Researcher: The target is a bacterial Peptidase M15A C-terminal domain-containing protein: MTGATANLSPALMAVLTELEQRMGFELRIDSGYRDPTHNEDVGGVEGSEHTHDPADAADVFCQRSITRFRMLHHLLAMGVRRIGIGKTFVHVGVSTSHPQDVCWTYDKGK

The starting antibody Fv, numbered sequentially along each chain, is: VH: EVQLVESGGGLVQPGGSLRLSCAASGFDFTVYFLHWVRQAPGKGLEWVGLIRQATGSAIYDPKFQDRATISADNSKNTAYLQMNSLRAEDTAVYYCARNEDGYIAYWGQGTLVTVSS VL: DIQMTQSPSSLSASVGDRVTITCRASRDISIELNWYQQKPGKAPKVLIYYASTLAEGVPSRFSGSGSGTDYTLTISSLQPEDFATYYCLQDYSYPKTFGQGTKVEIK

Predicted starting complex, target first:
Amino acid sequence: MTGATANLSPALMAVLTELEQRMGFELRIDSGYRDPTHNEDVGGVEGSEHTHDPADAADVFCQRSITRFRMLHHLLAMGVRRIGIGKTFVHVGVSTSHPQDVCWTYDKGK
Amino acid sequence: EVQLVESGGGLVQPGGSLRLSCAASGFDFTVYFLHWVRQAPGKGLEWVGLIRQATGSAIYDPKFQDRATISADNSKNTAYLQMNSLRAEDTAVYYCARNEDGYIAYWGQGTLVTVSS
Amino acid sequence: DIQMTQSPSSLSASVGDRVTITCRASRDISIELNWYQQKPGKAPKVLIYYASTLAEGVPSRFSGSGSGTDYTLTISSLQPEDFATYYCLQDYSYPKTFGQGTKVEIK
């Protein structure tokens, strides 16, 4: 596991560690903990799981379609209840204070 | 191109030990897990275990766990399989293999280990 | 451990025949099944991953199907280069486990 791994919650780290074992490669974390100022600067929503301290979300690099399918398959099998789908990442969320059983996409300009 | 080259096979007496090497090239060595798979002459494929080169941790099939050690030297882009207390049934070709995005895709040509008096 | 039961263990077939090989897992493996071809003295080569996805460069006469515990490899019209041994592998959980293999022979 490489990248923005600092200050991730124990629950999130457990999920990401298990995901690595199932995927068979080291995950690249493109975004993890964001303080509120940093979160605003990158266009994040107020109260984002990323702004929890420690953070309850990570954006895992994922670009290829088949890798995305397998990653989603494993996240759902592990009981992850918050998943965001970007073109180049999957948001893995473990917050219990946000809506549960949700999967969303990130729209460009729409 | 992805290349995996096994070495260190040969003739070993029962009860002996052997260390096999898998030299890797053509990819970022610490990203993709490396597997060891063996095949006894005329028999099927058998998964031995894997190494996570970035952390040094390994996962084993339980039947090998007490006498096998899988490791890596990241400075040499090389993974190792150490086998101890060898028996005749450990006679096999030993393959090194690498994942491609969640499935084992790349294989070396293997190295033969013969356990015989 | 997940046991993989592959059948048949061997078969004899002619060029042009349709060949079907099956694997049964001892529990649900959620389409995490790969198929490999191995010729004598050679390393295995991936044919199909995730139950039905053809690996790059694999001829379209190969196809895979199945879900849950039951999976099938089909060769629609057997060619001379297809005489080999075929293995399934469950990639769902550790330890990873192979089927016993199916030897496809010319006759």

Modeller: Every structure and binding effect here is a model's prediction, and none is measured.

Researcher: The first step is light E32D, in CDR-L1. Glu32 forms a salt bridge with target Arg70 and hydrogen bonds with His73 and His74. Is the mutant predicted to be a worse binder?

Modeller: No, it is predicted to bind better, and becomes the running best. Asp32 keeps only the His73 bond. Light Tyr50 gains contact with target His74, while heavy Gly102 loses a backbone bond to target Arg70. A shorter acid may fit better beside this helix, though the contacts don't explain the gain.

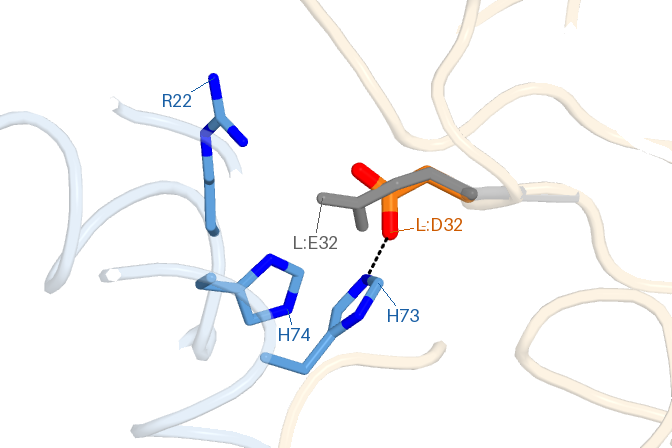
Light E32D near target Arg22, His73 and His74, with the old binder overlaid on the new pose: old side chain gray, new orange, target blue. These views use one predicted model apiece and draw its polar contacts as dashes; the discussion ignores those that don't recur across predictions.

Researcher: Heavy Gly102, in CDR-H3, hydrogen-bonds backbone to backbone with target Met23. Does G102Y impair binding?

Modeller: Yes, predicted binding is severely impaired, and the model cannot place the mutant reliably. Such a close backbone approach probably leaves no room for a ring. Gly102 stays.

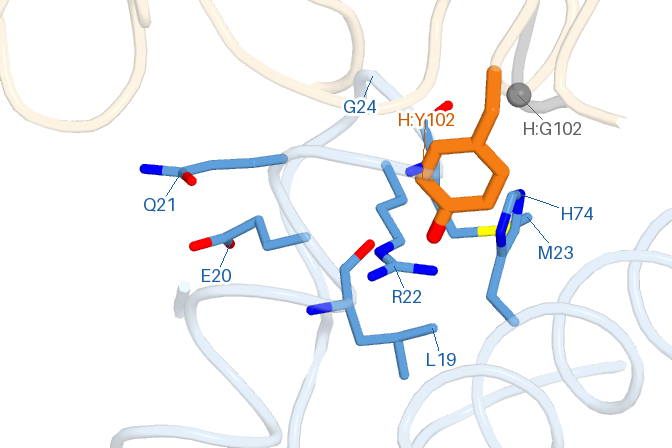
Heavy G102Y overlaid on the earlier pose, beside target Arg22, Met23 and Gly24.

Researcher: Light Tyr92, in CDR-L3, just grazes target Arg22. True or false: Y92R changes predicted binding very little.

Modeller: False; predicted binding improves, and Arg92 is carried forward. It sits near target Arg22, where like charges should repel, so the contacts offer no explanation.

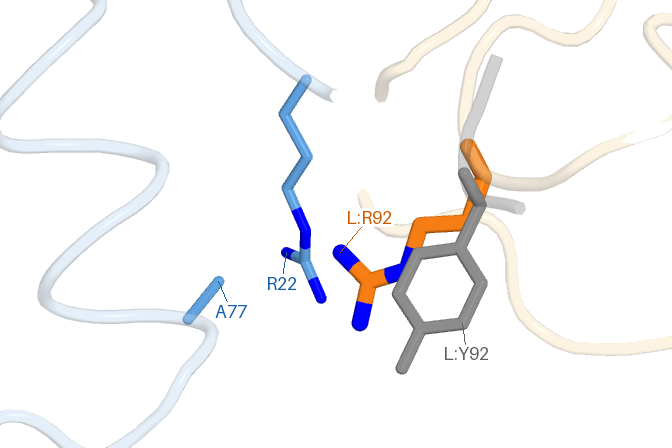
Light Y92R with target Arg22 and Ala77.

Researcher: Next come heavy E100D and D101E together, in CDR-H3. Both original acids pair with target Arg64, and Asp101 also rests against Phe25 and Thr67, hydrogen-bonding to the latter. Is this a worse binder than the running best?

Modeller: No, it is predicted to bind about the same. All those contacts survive, suggesting that Arg64, a flexible side chain on a target loop, accommodates either arrangement of acids. Neither mutation is kept.

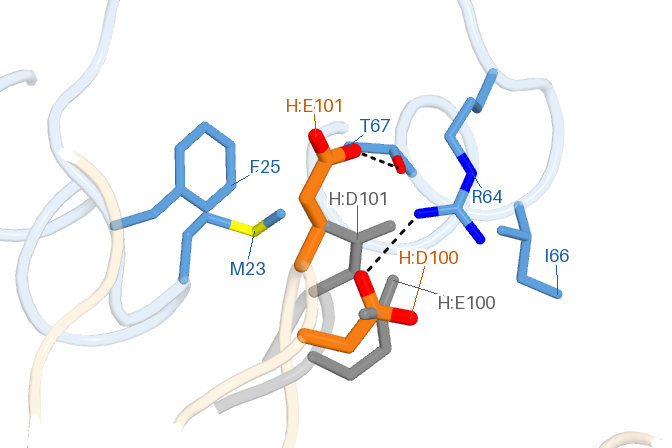
Heavy E100D and D101E with target Phe25, Arg64 and Thr67.

Researcher: Light Asp32 hydrogen-bonds to target His73. Does D32P impair binding?

Modeller: Yes, heavily, in the prediction. Proline only brushes His73. It removes the charge and constrains the backbone, either of which could be costly. Asp32 stays.

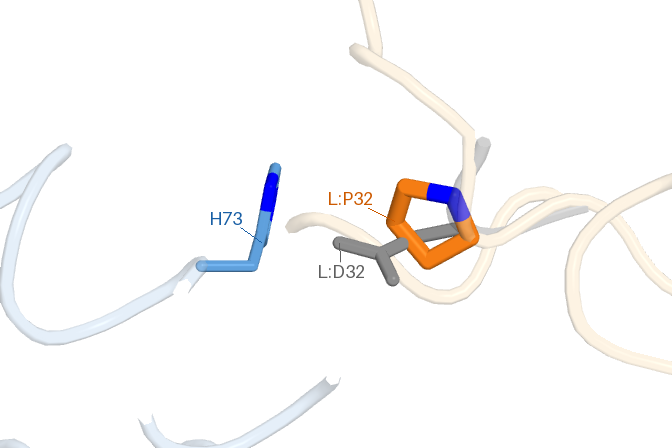
Light D32P beside target His73, with the old binder overlaid on the new pose.

Researcher: Heavy Val31, in CDR-H1, shares a backbone hydrogen bond with target Glu26. True or false: V31D makes little difference.

Modeller: False; predicted binding deteriorates sharply, with no dependable pose, and Val31 stays. Although the bond uses the backbone, valine's branched, nonpolar side chain may help hold the loop in shape.

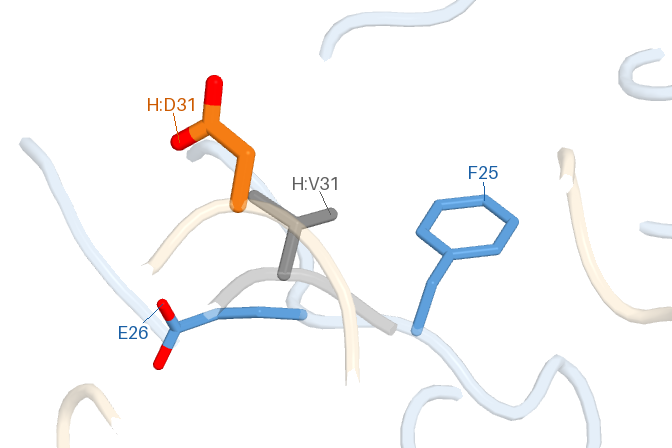
Heavy V31D with target Phe25 and Glu26.

Researcher: Heavy Ala54, in CDR-H2, lies against target Glu26. Is the antibody a worse binder after A54R?

Modeller: No, its predicted binding is about the same. Arg54 forms a salt bridge with Glu26, touches target Thr2 and hydrogen-bonds to the backbone of target Met1. The cost of desolvating and ordering a long side chain may cancel those gains. Ala54 stays.

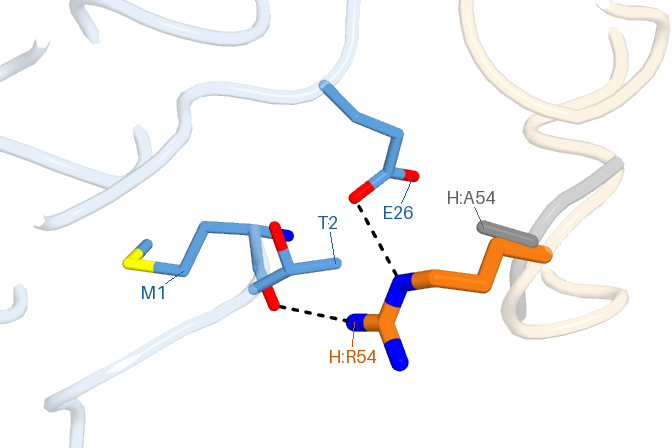
Heavy A54R with target Met1, Thr2 and Glu26.

Researcher: Light Tyr50, in CDR-L2, leans on target Arg70 and His74 and hydrogen-bonds to His74. Does Y50T impair binding?

Modeller: No; predicted binding is left intact. Thr50 hydrogen-bonds to Arg70, and heavy Gly102 regains its backbone bond to that residue. These bonds may compensate for the missing ring. The running best keeps Tyr50.

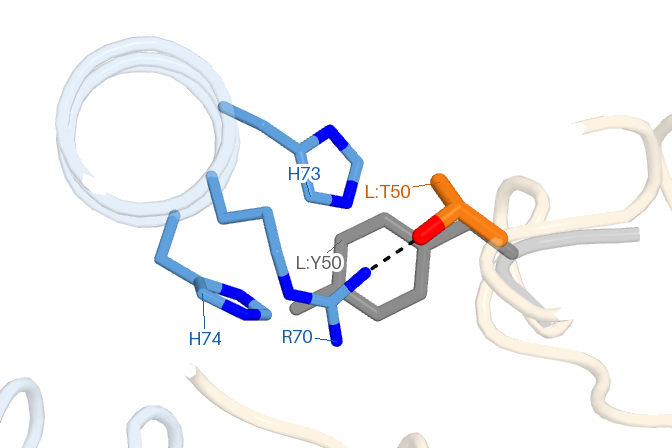
Light Y50T with target Arg70, His73 and His74.

Researcher: Light Arg92 sits close to target Arg22. True or false: R92W changes binding very little.

Modeller: True, as predicted, so Arg92 stays. Trp92 lies against target His74 and Ala77. Target Arg70 gains salt bridges with light Asp32 and Asp91 and a backbone bond from heavy Gly102. However, light Asp32 and Tyr50 lose their bonds to target His73 and His74. This looks like an even trade, and suggests position 92 needs no positive charge.

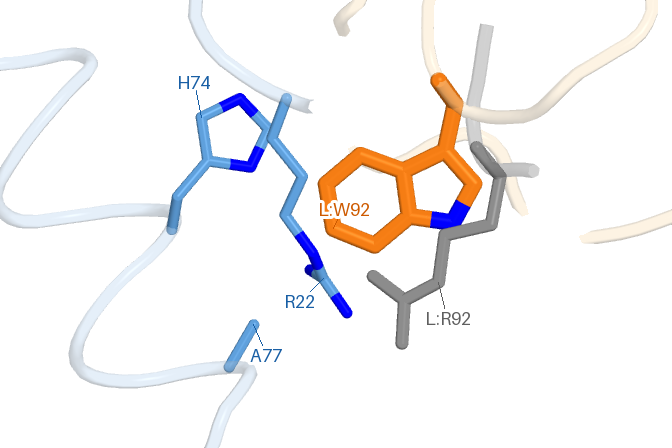
Light R92W with target Arg22, His74 and Ala77.

Researcher: Back to light Asp32 and its hydrogen bond with target His73. Does D32H make a worse binder than the running best?

Modeller: Yes, it is predicted to bind far worse, and is dropped. Yet His32 keeps that bond and adds contact with target His74, so the bond alone is insufficient. Taken with glutamate and proline, this suggests a preference for a short acid near the target's histidines and Arg70.

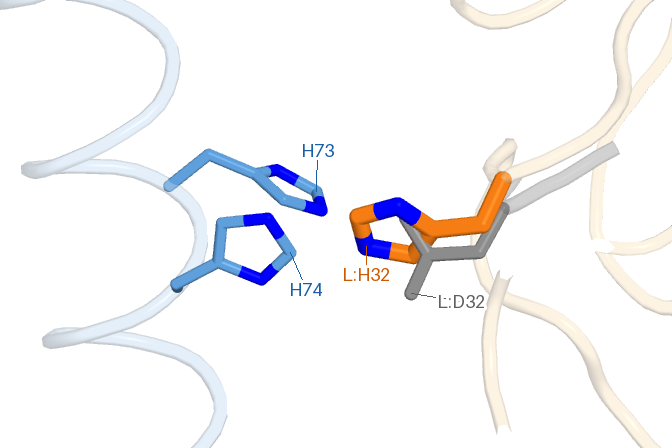
Light D32H with target His73 and His74.

Researcher: Does R92K, at the light-chain arginine neighbouring target Arg22, impair binding?

Modeller: No; modelled binding holds steady, and Arg92 stays. Lysine puts the same charge near Arg22. Arginine, lysine and tryptophan all do comparably here, and why tyrosine trails remains unclear.

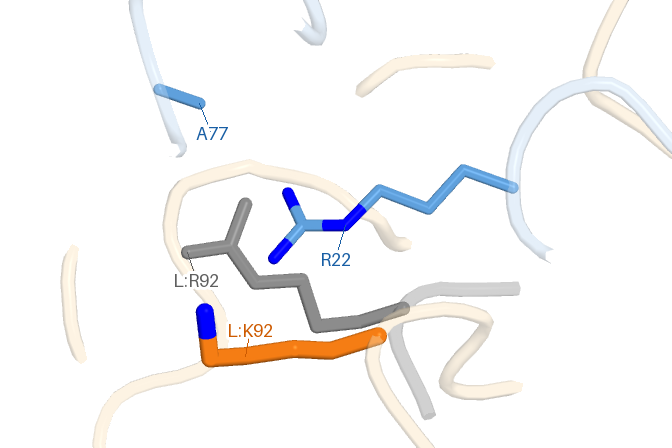
Light R92K with target Arg22 and Ala77.

Researcher: Now light S30E and Y94N together. Ser30, in CDR-L1, skims target His73. Tyr94, in CDR-L3, rests on target Gln21 and hydrogen-bonds to its backbone. True or false: the pair changes binding very little.

Modeller: False; predicted binding improves, and both join the running best. Glu30 lightly touches target Arg22, His73 and Ala77, while Asn94 only grazes Gln21. Heavy Phe33 gains contact with Gln21, and light Asp32 loses its His73 bond. An extra acid may suit this basic patch, or the smaller residue may let Phe33 settle in, but neither mutation can be credited alone.

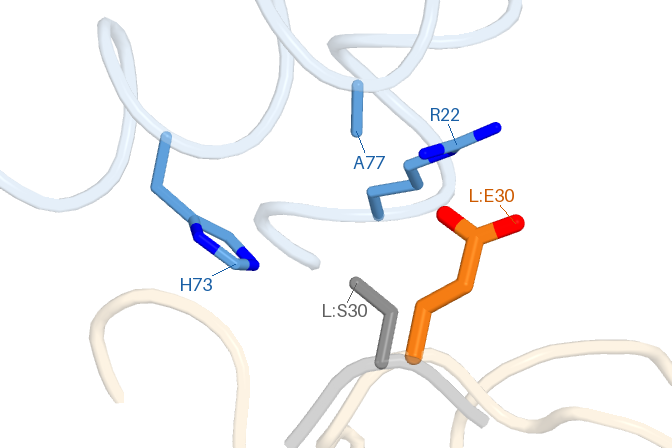
Light S30E with target Arg22, His73 and Ala77.

Researcher: Heavy Arg52, in CDR-H2, forms salt bridges with target Glu20 and Glu26. Is the antibody a worse binder after R52T?

Modeller: Yes, it is predicted to bind much worse, and no trustworthy pose emerges. Threonine has neither the charge nor the reach to link the helix's Glu20 with the loop's Glu26, which probably removes an anchor. Arg52 stays.

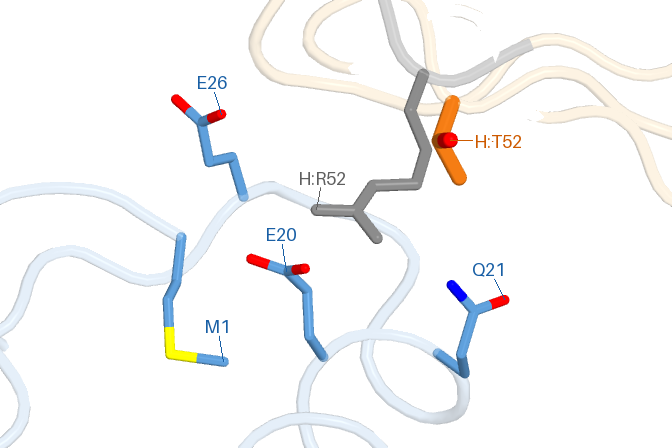
Heavy R52T with target Glu20, Gln21 and Glu26.

Researcher: Heavy Ile59, also in CDR-H2, makes glancing contact with target Gln21. Does I59V impair binding?

Modeller: No; predicted binding is essentially unchanged. Val59 has no lasting target contact, and heavy Phe33 loses touch with Gln21, so these contacts seem to contribute little. Ile59 stays.

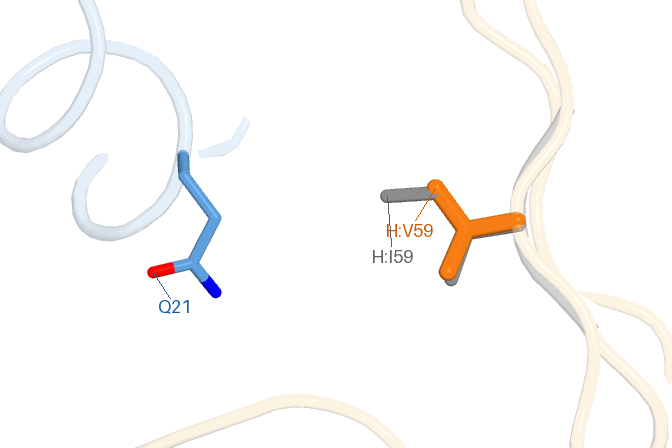
Heavy I59V with target Gln21.

Researcher: Heavy Tyr32, in CDR-H1, sits against target Phe25. True or false: Y32Q changes binding very little.

Modeller: False; predicted binding deteriorates, so Tyr32 stays. Gln32 still touches Phe25, and heavy Asn99 gains hydrogen bonds to the target backbone at Met23 and Gly24. But heavy Phe33 loses contact with target Gln21, and light Thr53 loses a hydrogen bond to target Arg70. An aromatic ring probably partners Phe25 better than an amide does.

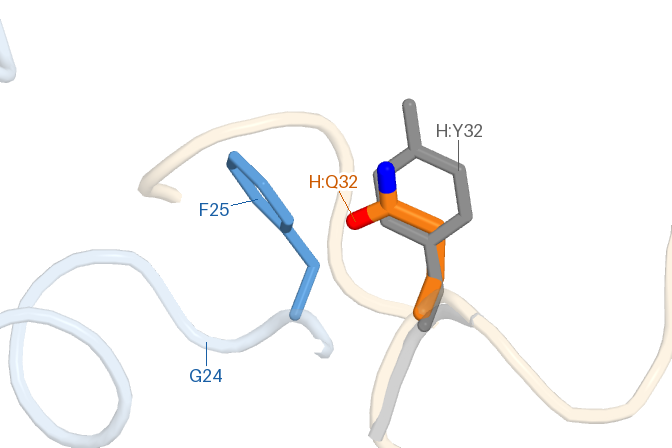
Heavy Y32Q with target Gly24 and Phe25.

Researcher: Consider heavy E100D with G102E. Glu100 pairs with target Arg64, and Gly102 makes its backbone bond to target Met23. Is this a worse binder than the running best?

Modeller: Yes, predicted binding is far worse, with no reliable placement, and both are dropped. Neither is isolated here, but E100D is tolerated alongside D101E, whereas tyrosine at 102 is not tolerated, so crowding at 102 is the likelier cause.

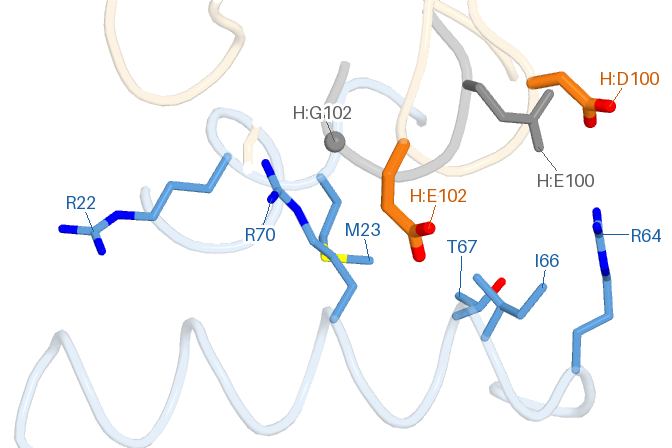
Heavy E100D and G102E with target Met23, Arg64 and Arg70.

Researcher: Does V31N impair binding, at the heavy-chain valine whose backbone bonds to target Glu26?

Modeller: Yes, predicted binding is badly impaired, and the pose is again uncertain. Asparagine is neutral, so repulsion from Glu26 cannot explain both this and the aspartate result. Losing valine's shape or nonpolar character fits both. Val31 stays.

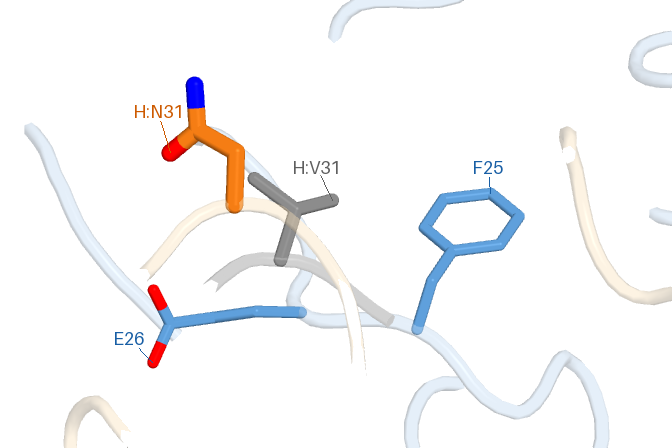
Heavy V31N with target Phe25 and Glu26.

Researcher: Which design is best overall?

Modeller: The one carrying light S30E, E32D, Y92R and Y94N, with the heavy chain unchanged. It is predicted to bind far better than the start, with moderate confidence in the modelled interface.

Its sequence is: VH: EVQLVESGGGLVQPGGSLRLSCAASGFDFTVYFLHWVRQAPGKGLEWVGLIRQATGSAIYDPKFQDRATISADNSKNTAYLQMNSLRAEDTAVYYCARNEDGYIAYWGQGTLVTVSS VL: DIQMTQSPSSLSASVGDRVTITCRASRDIEIDLNWYQQKPGKAPKVLIYYASTLAEGVPSRFSGSGSGTDYTLTISSLQPEDFATYYCLQDRSNPKTFGQGTKVEIK

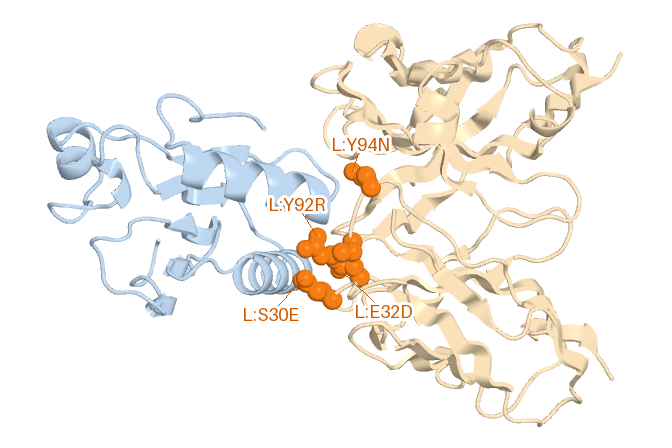
The final complex, with the target pale blue, the binder pale orange and side chains that differ from the start as orange spheres.

Researcher: What does this target want from a binder?

Modeller: The predictions favor a heavy chain fitted closely to the target stretch from Glu20 to Glu26. That means valine at 31, an aromatic at 32 against target Phe25, arginine at 52 between the target's glutamates, and glycine at 102 against target Met23. Heavy Phe33 spans this stretch and acids at heavy 100 and 101 meet target Arg64, though no mutation tests removing that ring or those charges.

On the light chain, they favor aspartate at 32, near the target helix bearing Arg70, His73 and His74, and Glu30 with Asn94 as a pair. Light 92 accepts arginine, lysine or tryptophan, and light 50, heavy 54 and heavy 59 tolerate the alternatives tried.

They disfavor bulk at heavy 102, aspartate or asparagine at heavy 31, losing heavy Arg52 or the Tyr32 ring, and proline or histidine at light 32. Extra contacts alone are a poor guide to better predicted binding.